Interviewer: The site on this putative glycosyltransferase from Gammaproteobacteria combines exposed aromatic rings with charged side chains. How does a small helical binder cover the rings while satisfying the polar groups around them? Here are the sequences.

Target: MPTPTIIKTLATQREKPSVSVVTPTWNRSAFLPYLLYMYRYQDYPADRRELIILDDSPQSHQHIIDRLTNGTPEAFNIRYIHHPEKLPLGKKRNMLNELARGEYILCMDDDDYYPADKISYTIAMMQKKPGAHLRFRPDPHLVQPHQSHLSKPQLRPA

Starting minibinder: MSEDEAILMAQIFEALLRFQRLRRSGALNPEEEEELRERLLRFLRENFGDHAEEFEEELREFFESDGEVEDRFLRRMLRFFRRRFGQ

Folding the sequences together gives this model.
């Protein structure tokens, strides 16, 4: 049982941990504007989140990302990566995990609805797990839960 | 879906959600609300041509919604995307 002093110290030092939102996509260019909007609409602080899109379509859709970000996706913390060969989903997830810089990794599907508090709610739930001794800087290994189901935090230096 | 249509859809999403937030906050009187609705409908007709009727149907449902519009509207627009552009 943590002492009251230890609990207060952890609570008062608690920050909005950094979050990598990861999205594998294939031949779904029509949904990219929707995905970008869902991500940009999140109530989580913009400087504490990034979006990483791994697109293994035959053709790149970088031009759509560029148009929606005025040619500067990094200003919105959006990273688009085109892979010219179609990959198994497990490999796409591993590549996204390698690319992620956030303390937490959260998957957003390219064709689903997400409310404005999706990131903030999910992180809050992860931080309230009973008996969990979560530290936002304990482990450099990258383990990817996907969609809204996060089992363990991941911490990785950028 | 063409690149231009995708970009216009994103712009419509942003405008509709901004309009919804202003309406829910009470920042608009009824005359201002009607003017903004008419400007948005004109924007759709001018930018989507033959496709504007499909967007007008979804937009009419948006304007008829109550204070729960933001989530419901986004779900409806996702269904519209799936019908129009997806499989």
């Amino acid at each position: 049982m943590p002492t009251p002093t230890i609990i207060k110290t952890l609570a008062t030092q608690r920050e909005k941990p950094s979050v990598s939102v990861v999205t594998p996509t294939w031949n779904r260019s029509a949904f990219l504007p929707y995905l970008l909007y869902m991500y940009r609409y999140q109530d989580y602080p913009a400087d504490r989140r990034e979006l990483i899109i791994l697109d293994d379509s035959p053709q790149s859709h970088q031009h759509i990302i560029d148009r929606l970000t005025n040619g500067t996706p990094e200003a919105f913390n959006i990273r688009y990566i085109h892979h010219p060969e179609k990959l198994p989903l497990g490999k796409k997830r591993n590549m996204l995990n390698e690319l992620a810089r956030g303390e937490y990794i959260l998957c957003m599907d390219d064709d689903d609805y997400y409310p404005a508090d999706k990131i903030s709610y999910t992180i809050a739930m992860m931080q309230k797990k009973p008996g969990a001794h979560l530290r936002f800087r304990p482990d450099p290994h990258l383990v990817q839960p996907h969609q809204s189901h996060l089992s363990k935090p991941q911490l990785r230096p950028a | 879906m063409s690149e231009d249509e995708a970009i216009l859809m994103a712009q419509i999403f942003e405008a509709l959600l901004r309009f919804q937030r202003l309406r829910r906050s009470g920042a608009l009187n009824p005359e201002e609300e009607e003017e903004l609705r008419e400007r948005l409908l004109r924007f759709l007709r001018e930018n989507f041509g033959d496709h504007a009727e499909e967007f007008e149907e979804e937009l009419r449902e948006f304007f008829e919604s109550d204070g729960e519009v933001e989530d419901r509207f986004l779900r409806r627009m996702l269904r519209f995307f799936r019908r129009r552009f997806g499989q």

Designer: It begins by laying helices 1 and 4 against the target, including Tyr34, Tyr37 and Tyr41 on a helix and Asp111 to Tyr113 on a loop. Every structure and outcome here is a model's prediction, and none has been measured.

Interviewer: What does I7Q/E70W do to that binder?

Designer: Predicted affinity is lower. Glu70 in helix 4 had hydrogen-bonded to the target's Tyr41, while Ile7 in helix 1 had no steady contact. The variant has no reliable placement, so I can't separate the swaps.

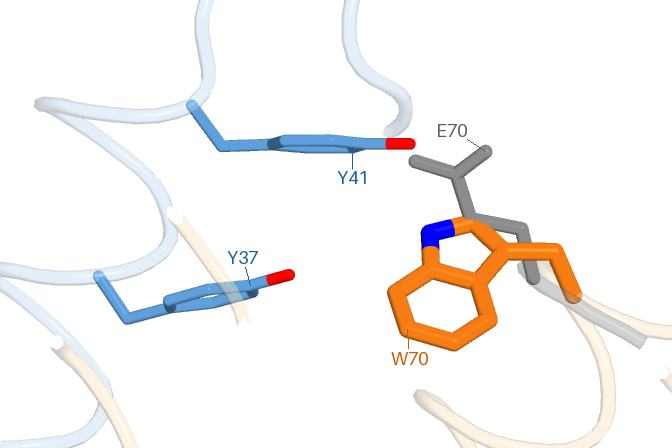
E70W beside the target's Tyr37 and Tyr41, with the old side chain gray, the new one orange and target residues blue. The close-ups each come from a single predicted structure, whose polar contacts are dashed; the description keeps to bonds found in a majority of the models.

Interviewer: And A6F/L78M?

Designer: Computed binding goes down. Ala6 in helix 1 only grazed the target's Pro33, while Leu78 in helix 4 lay against its Phe31, Tyr34 and Asp111 to Tyr113. The model finds no convincing arrangement, and either swap could be responsible.

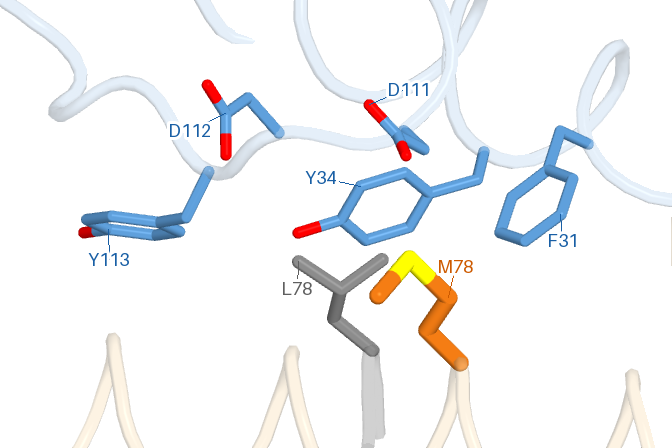
L78M with the target's Phe31, Tyr34 and Asp111 to Tyr113.

Interviewer: How does L36W/D71E compare with the start?

Designer: Predicted affinity is much higher, and this becomes the current lead. Position 36 in helix 2 has no stable target contact before or after. Glu71 in helix 4 rests on the target's Tyr113 without Asp71's hydrogen bond. The binder shifts, bringing its Ala10 against the target's Tyr34 and Tyr37. That seating may help, but neither swap can be credited alone.

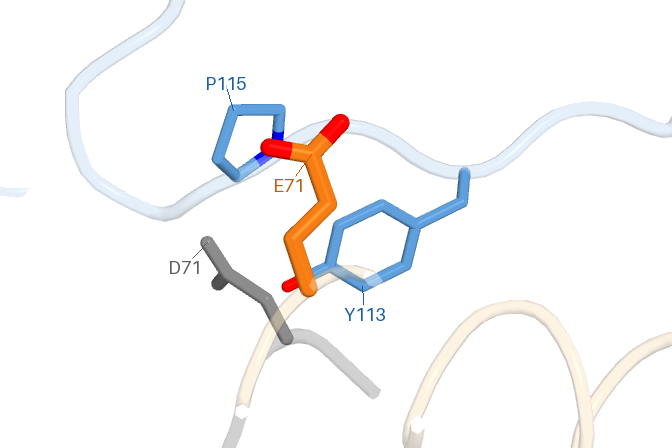
D71E near the target's Tyr113 and Pro115.

Interviewer: What about F13L on that lead?

Designer: The predicted effect is negative. Phe13 in helix 1 lay against the target's Tyr34, Met38 and Tyr113; leucine meets Pro33 and Tyr37 instead as the binder moves. The larger ring probably bridges the target's helix and loop better.

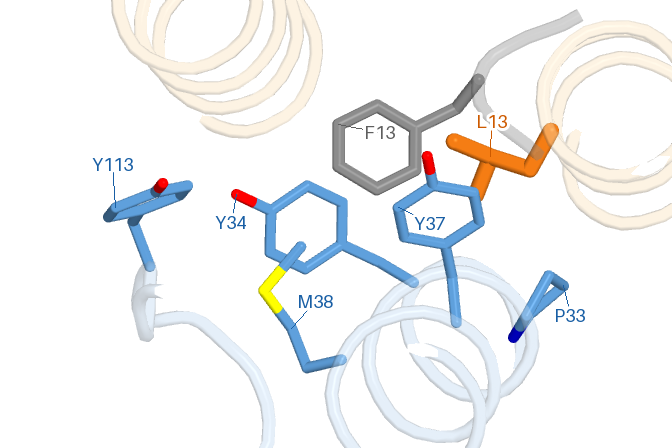
F13L with the target's Pro33, Tyr34, Tyr37, Met38 and Tyr113.

Interviewer: And L17F?

Designer: It is predicted to destabilize the complex greatly. Leu17 in helix 1 fitted against the target's Tyr37, Met38 and Tyr41. Phenylalanine keeps only Tyr37 and picks up Arg40 in a shifted complex, suggesting that a rigid ring fits poorly here.

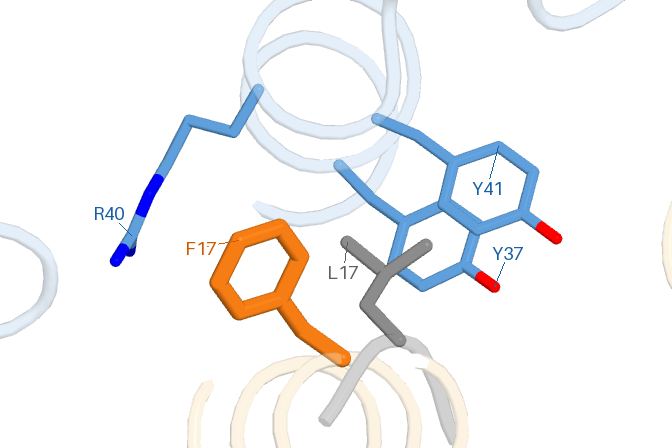
L17F near the target's Tyr37, Arg40 and Tyr41, with the old binder overlaid on the new pose.

Interviewer: What happens with L78Y?

Designer: Computed binding goes up, so Tyr78 joins Trp36 and Glu71 in the current lead. Leucine here touched the target's Tyr34 and Tyr113. Tyrosine keeps both, adds Met38, Asp111 and Asp112, and hydrogen-bonds to the Asp112 backbone. A ring with a polar tip seems suited to this border between hydrophobic surface and acidic loop. The binder's Ala10 backbone also gains a hydrogen bond to the target's Tyr34.

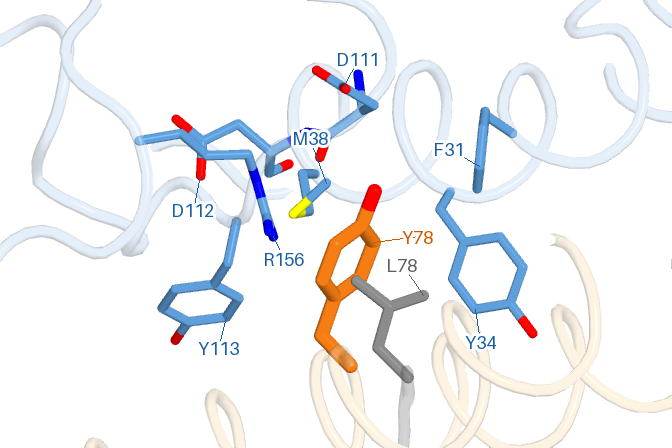
L78Y with the target's Phe31, Tyr34, Met38 and Asp111 to Tyr113.

Interviewer: How does E14L fare?

Designer: It is far less likely to bind, by the model. Glu14 in helix 1 lay along the target's Tyr37 and Tyr41, hydrogen-bonding to the latter. Leucine cannot make that bond and settles against Tyr37 and Arg40. The binder shifts, so the bond may help hold it in register.

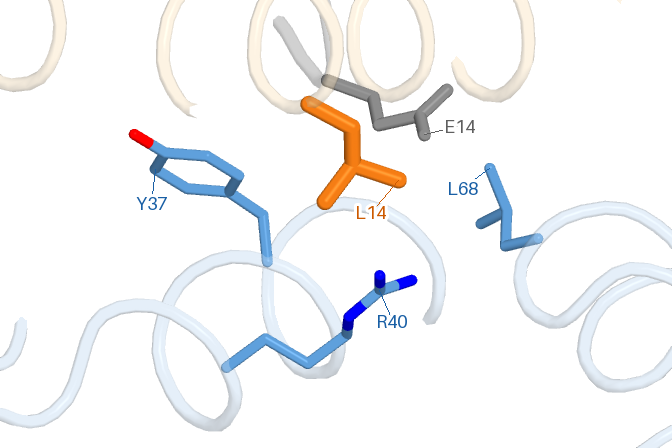
L14 replacing Glu14 near the target's Tyr37, Arg40 and Leu68, with the old binder superimposed on the new pose.

Interviewer: What about A10G/F13L?

Designer: Predicted affinity is much lower. Ala10 in helix 1 nestled among the target's Pro33, Tyr34 and Tyr37, whereas glycine merely brushes Pro33 and Leu68. Leu13 loses the target's Met38 and Tyr113. Both swaps remove packing surface, and glycine can loosen a helix, but their shares are unclear.

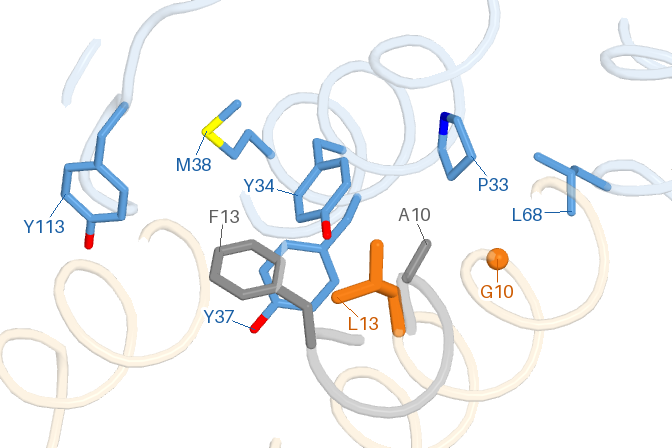
A10G/F13L with the target's Pro33, Tyr34, Tyr37, Met38, Leu68 and Tyr113.

Interviewer: And F13L/L74H?

Designer: The predicted effect is strongly negative. Leu13 again misses the target's Met38 and Tyr113. Leu74 in helix 4 rested on that Tyr113; histidine keeps it, touches Tyr41, and hydrogen-bonds with the target's Tyr34 and Tyr37. The binder shifts, pulling its Ala10 off those last two rings. Either swap could contribute.

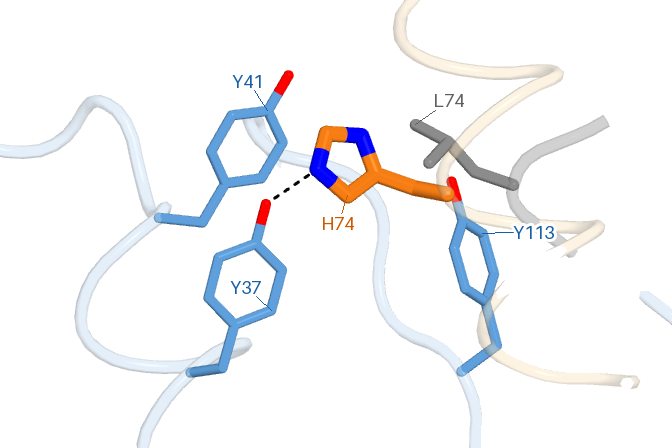
L74H with the target's Tyr37, Tyr41 and Tyr113.

Interviewer: What does L74H/M77F give?

Designer: Computed binding goes down sharply. Position 77 in helix 4 has no lasting target contact with either side chain. His74 leaves the target's Tyr113 for Tyr37 and Tyr41, hydrogen-bonding to Tyr37, and the binder's Ala10 is again displaced.

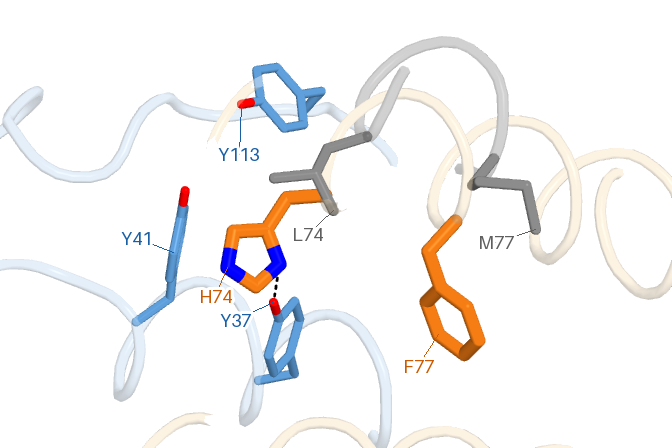
L74H/M77F with the target's Tyr37, Tyr41 and Tyr113.

Interviewer: And R60L/L74H?

Designer: This pair is predicted to destabilize the complex severely. Position 60 in helix 3 makes no steady contact before or after, and His74 again trades the target's Tyr113 for Tyr37 and Tyr41. The shared histidine is a suspect, though pairs cannot establish that.

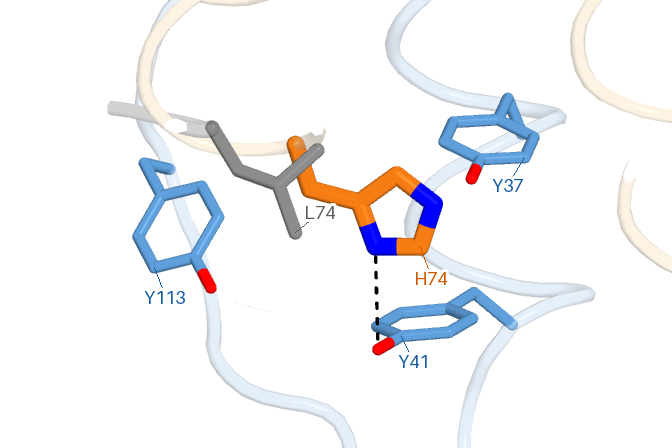
L74H beside the target's Tyr37, Tyr41 and Tyr113.

Interviewer: How about E14P?

Designer: Predicted affinity is far lower. No trustworthy complex emerges. Like leucine, proline cannot supply Glu14's hydrogen bond to the target's Tyr41, and it may also distort helix 1 because it lacks a backbone amide hydrogen.

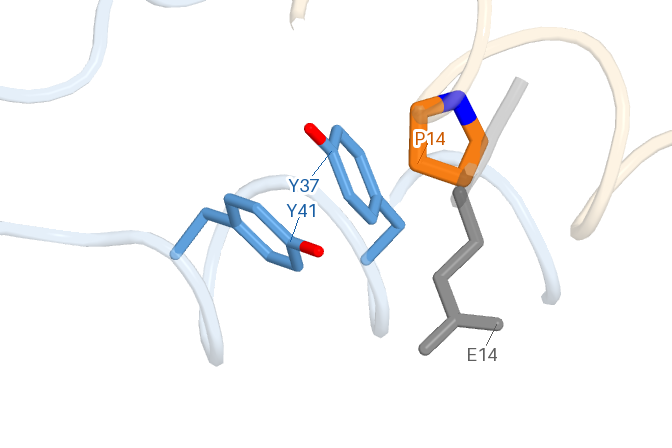
E14P with the target's Tyr37 and Tyr41.

Interviewer: What does L74H do alone?

Designer: It is much less likely to bind, by the model, so this swap suffices for a large loss. His74 keeps the target's Tyr113 and hydrogen-bonds to Tyr37 and Tyr41, but the binder's Ala10 loses its hold on the target's Tyr34 and Tyr37. I infer that histidine favors another seating, whose new bonds don't repay the lost fit.

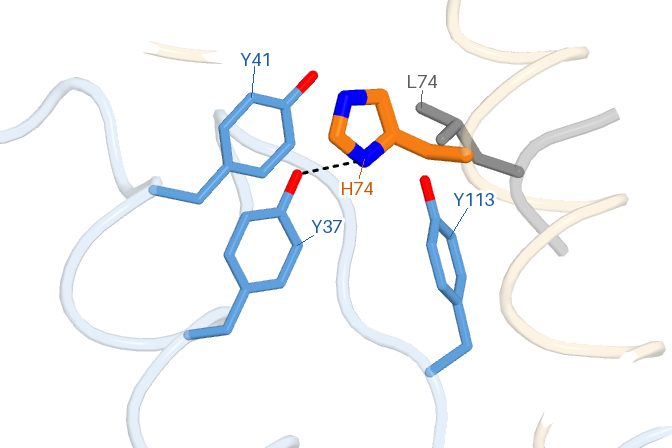
L74H alone, with the target's Tyr37, Tyr41 and Tyr113.

Interviewer: And F13L alone, now that the lead has Tyr78?

Designer: Computed binding goes down steeply, and the model cannot place the binder with confidence. Together with the earlier single swap, this suggests that leucine cannot replace the ring's packing on the target's Tyr34, Met38 and Tyr113.

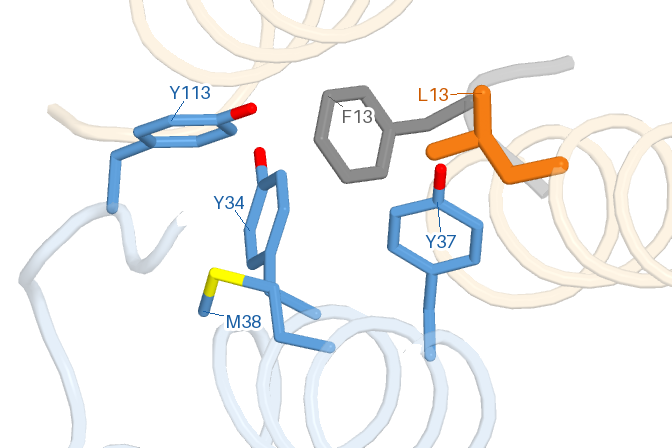
F13L with the target's Tyr34, Tyr37, Met38 and Tyr113.

Interviewer: What about E32Q?

Designer: Predicted affinity is essentially unchanged, and the lead keeps Glu32. Neither side chain at this helix 2 position steadily touches the target, which probably explains why the charge matters little.

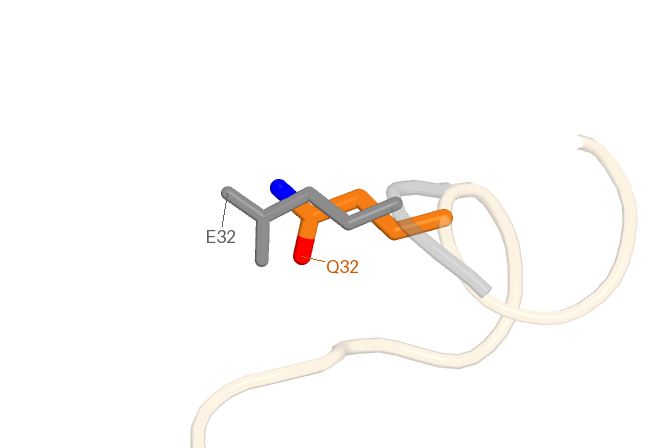
E32Q, with no target residue close enough to draw.

Interviewer: And A10V?

Designer: The predicted effect is heavily negative, with no dependable pose. Alanine sat against the target's Pro33, Tyr34 and Tyr37, close enough for its backbone to bond with Tyr34. Branched valine may be too bulky for that approach.

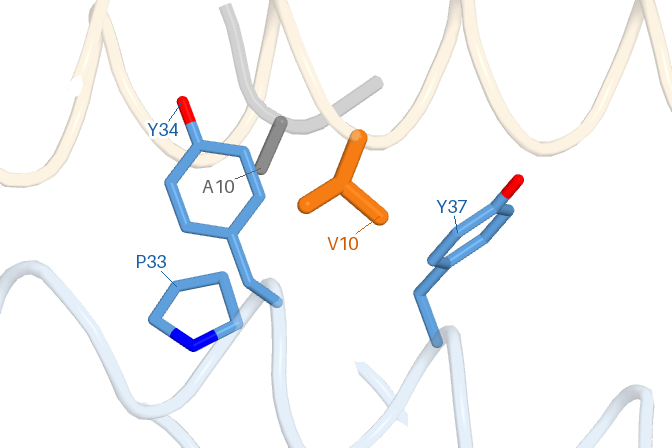
A10V with the target's Pro33, Tyr34 and Tyr37.

Interviewer: How does L17W fare?

Designer: Computed binding goes down a long way. Tryptophan retains the target's Tyr37 and Tyr41 but, like phenylalanine, loses Met38. The binder's Phe13 also loses the target's Met38 and Tyr113, so extra bulk seems to disturb the neighboring packing.

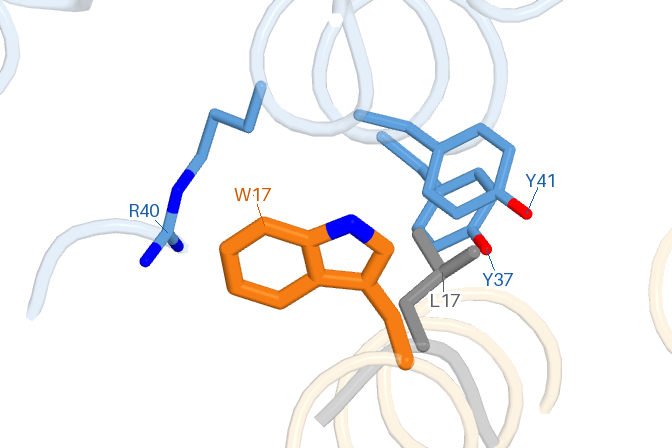
L17W near the target's Tyr37, Arg40 and Tyr41, with the old binder laid over the new pose.

Interviewer: Which design is best overall?

Designer: L36W/D71E/L78Y, with a confidently modelled interface and predicted affinity far higher than the start's.

Final binder: MSEDEAILMAQIFEALLRFQRLRRSGALNPEEEEEWRERLLRFLRENFGDHAEEFEEELREFFESDGEVEERFLRRMYRFFRRRFGQ

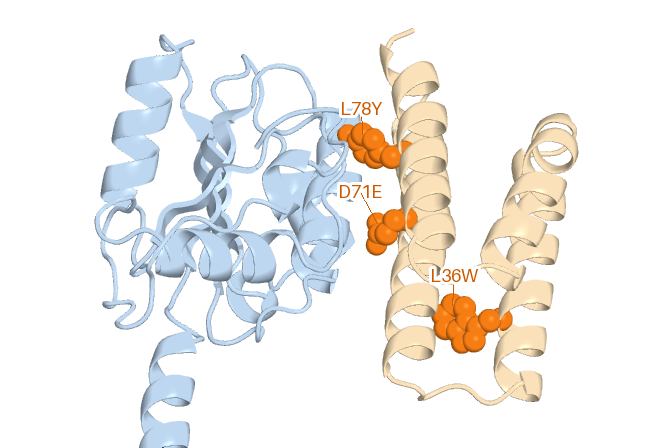
The whole final complex, with the target pale blue, the binder pale orange and the changed side chains as orange spheres.

Interviewer: So what does this target want from a binder?

Designer: The predictions favor two helices fitted closely around its tyrosines. In the binder's helix 1, that means small Ala10, aromatic Phe13, hydrogen-bonding Glu14 and aliphatic Leu17. In helix 4, they favor Leu74 against the target's Tyr113 and Tyr78 reaching the Asp112 backbone. Trp36 and Glu71 are supported only as a pair. The binder's Asp4 and Arg82 form salt bridges with the target's Arg67 and Asp111, though no swap probes them.

The predictions argue against valine at 10, leucine at 13, leucine or proline at 14, aromatic rings at 17 and histidine at 74. Added bulk or hydrogen bonds appear useful only when the surrounding packing survives.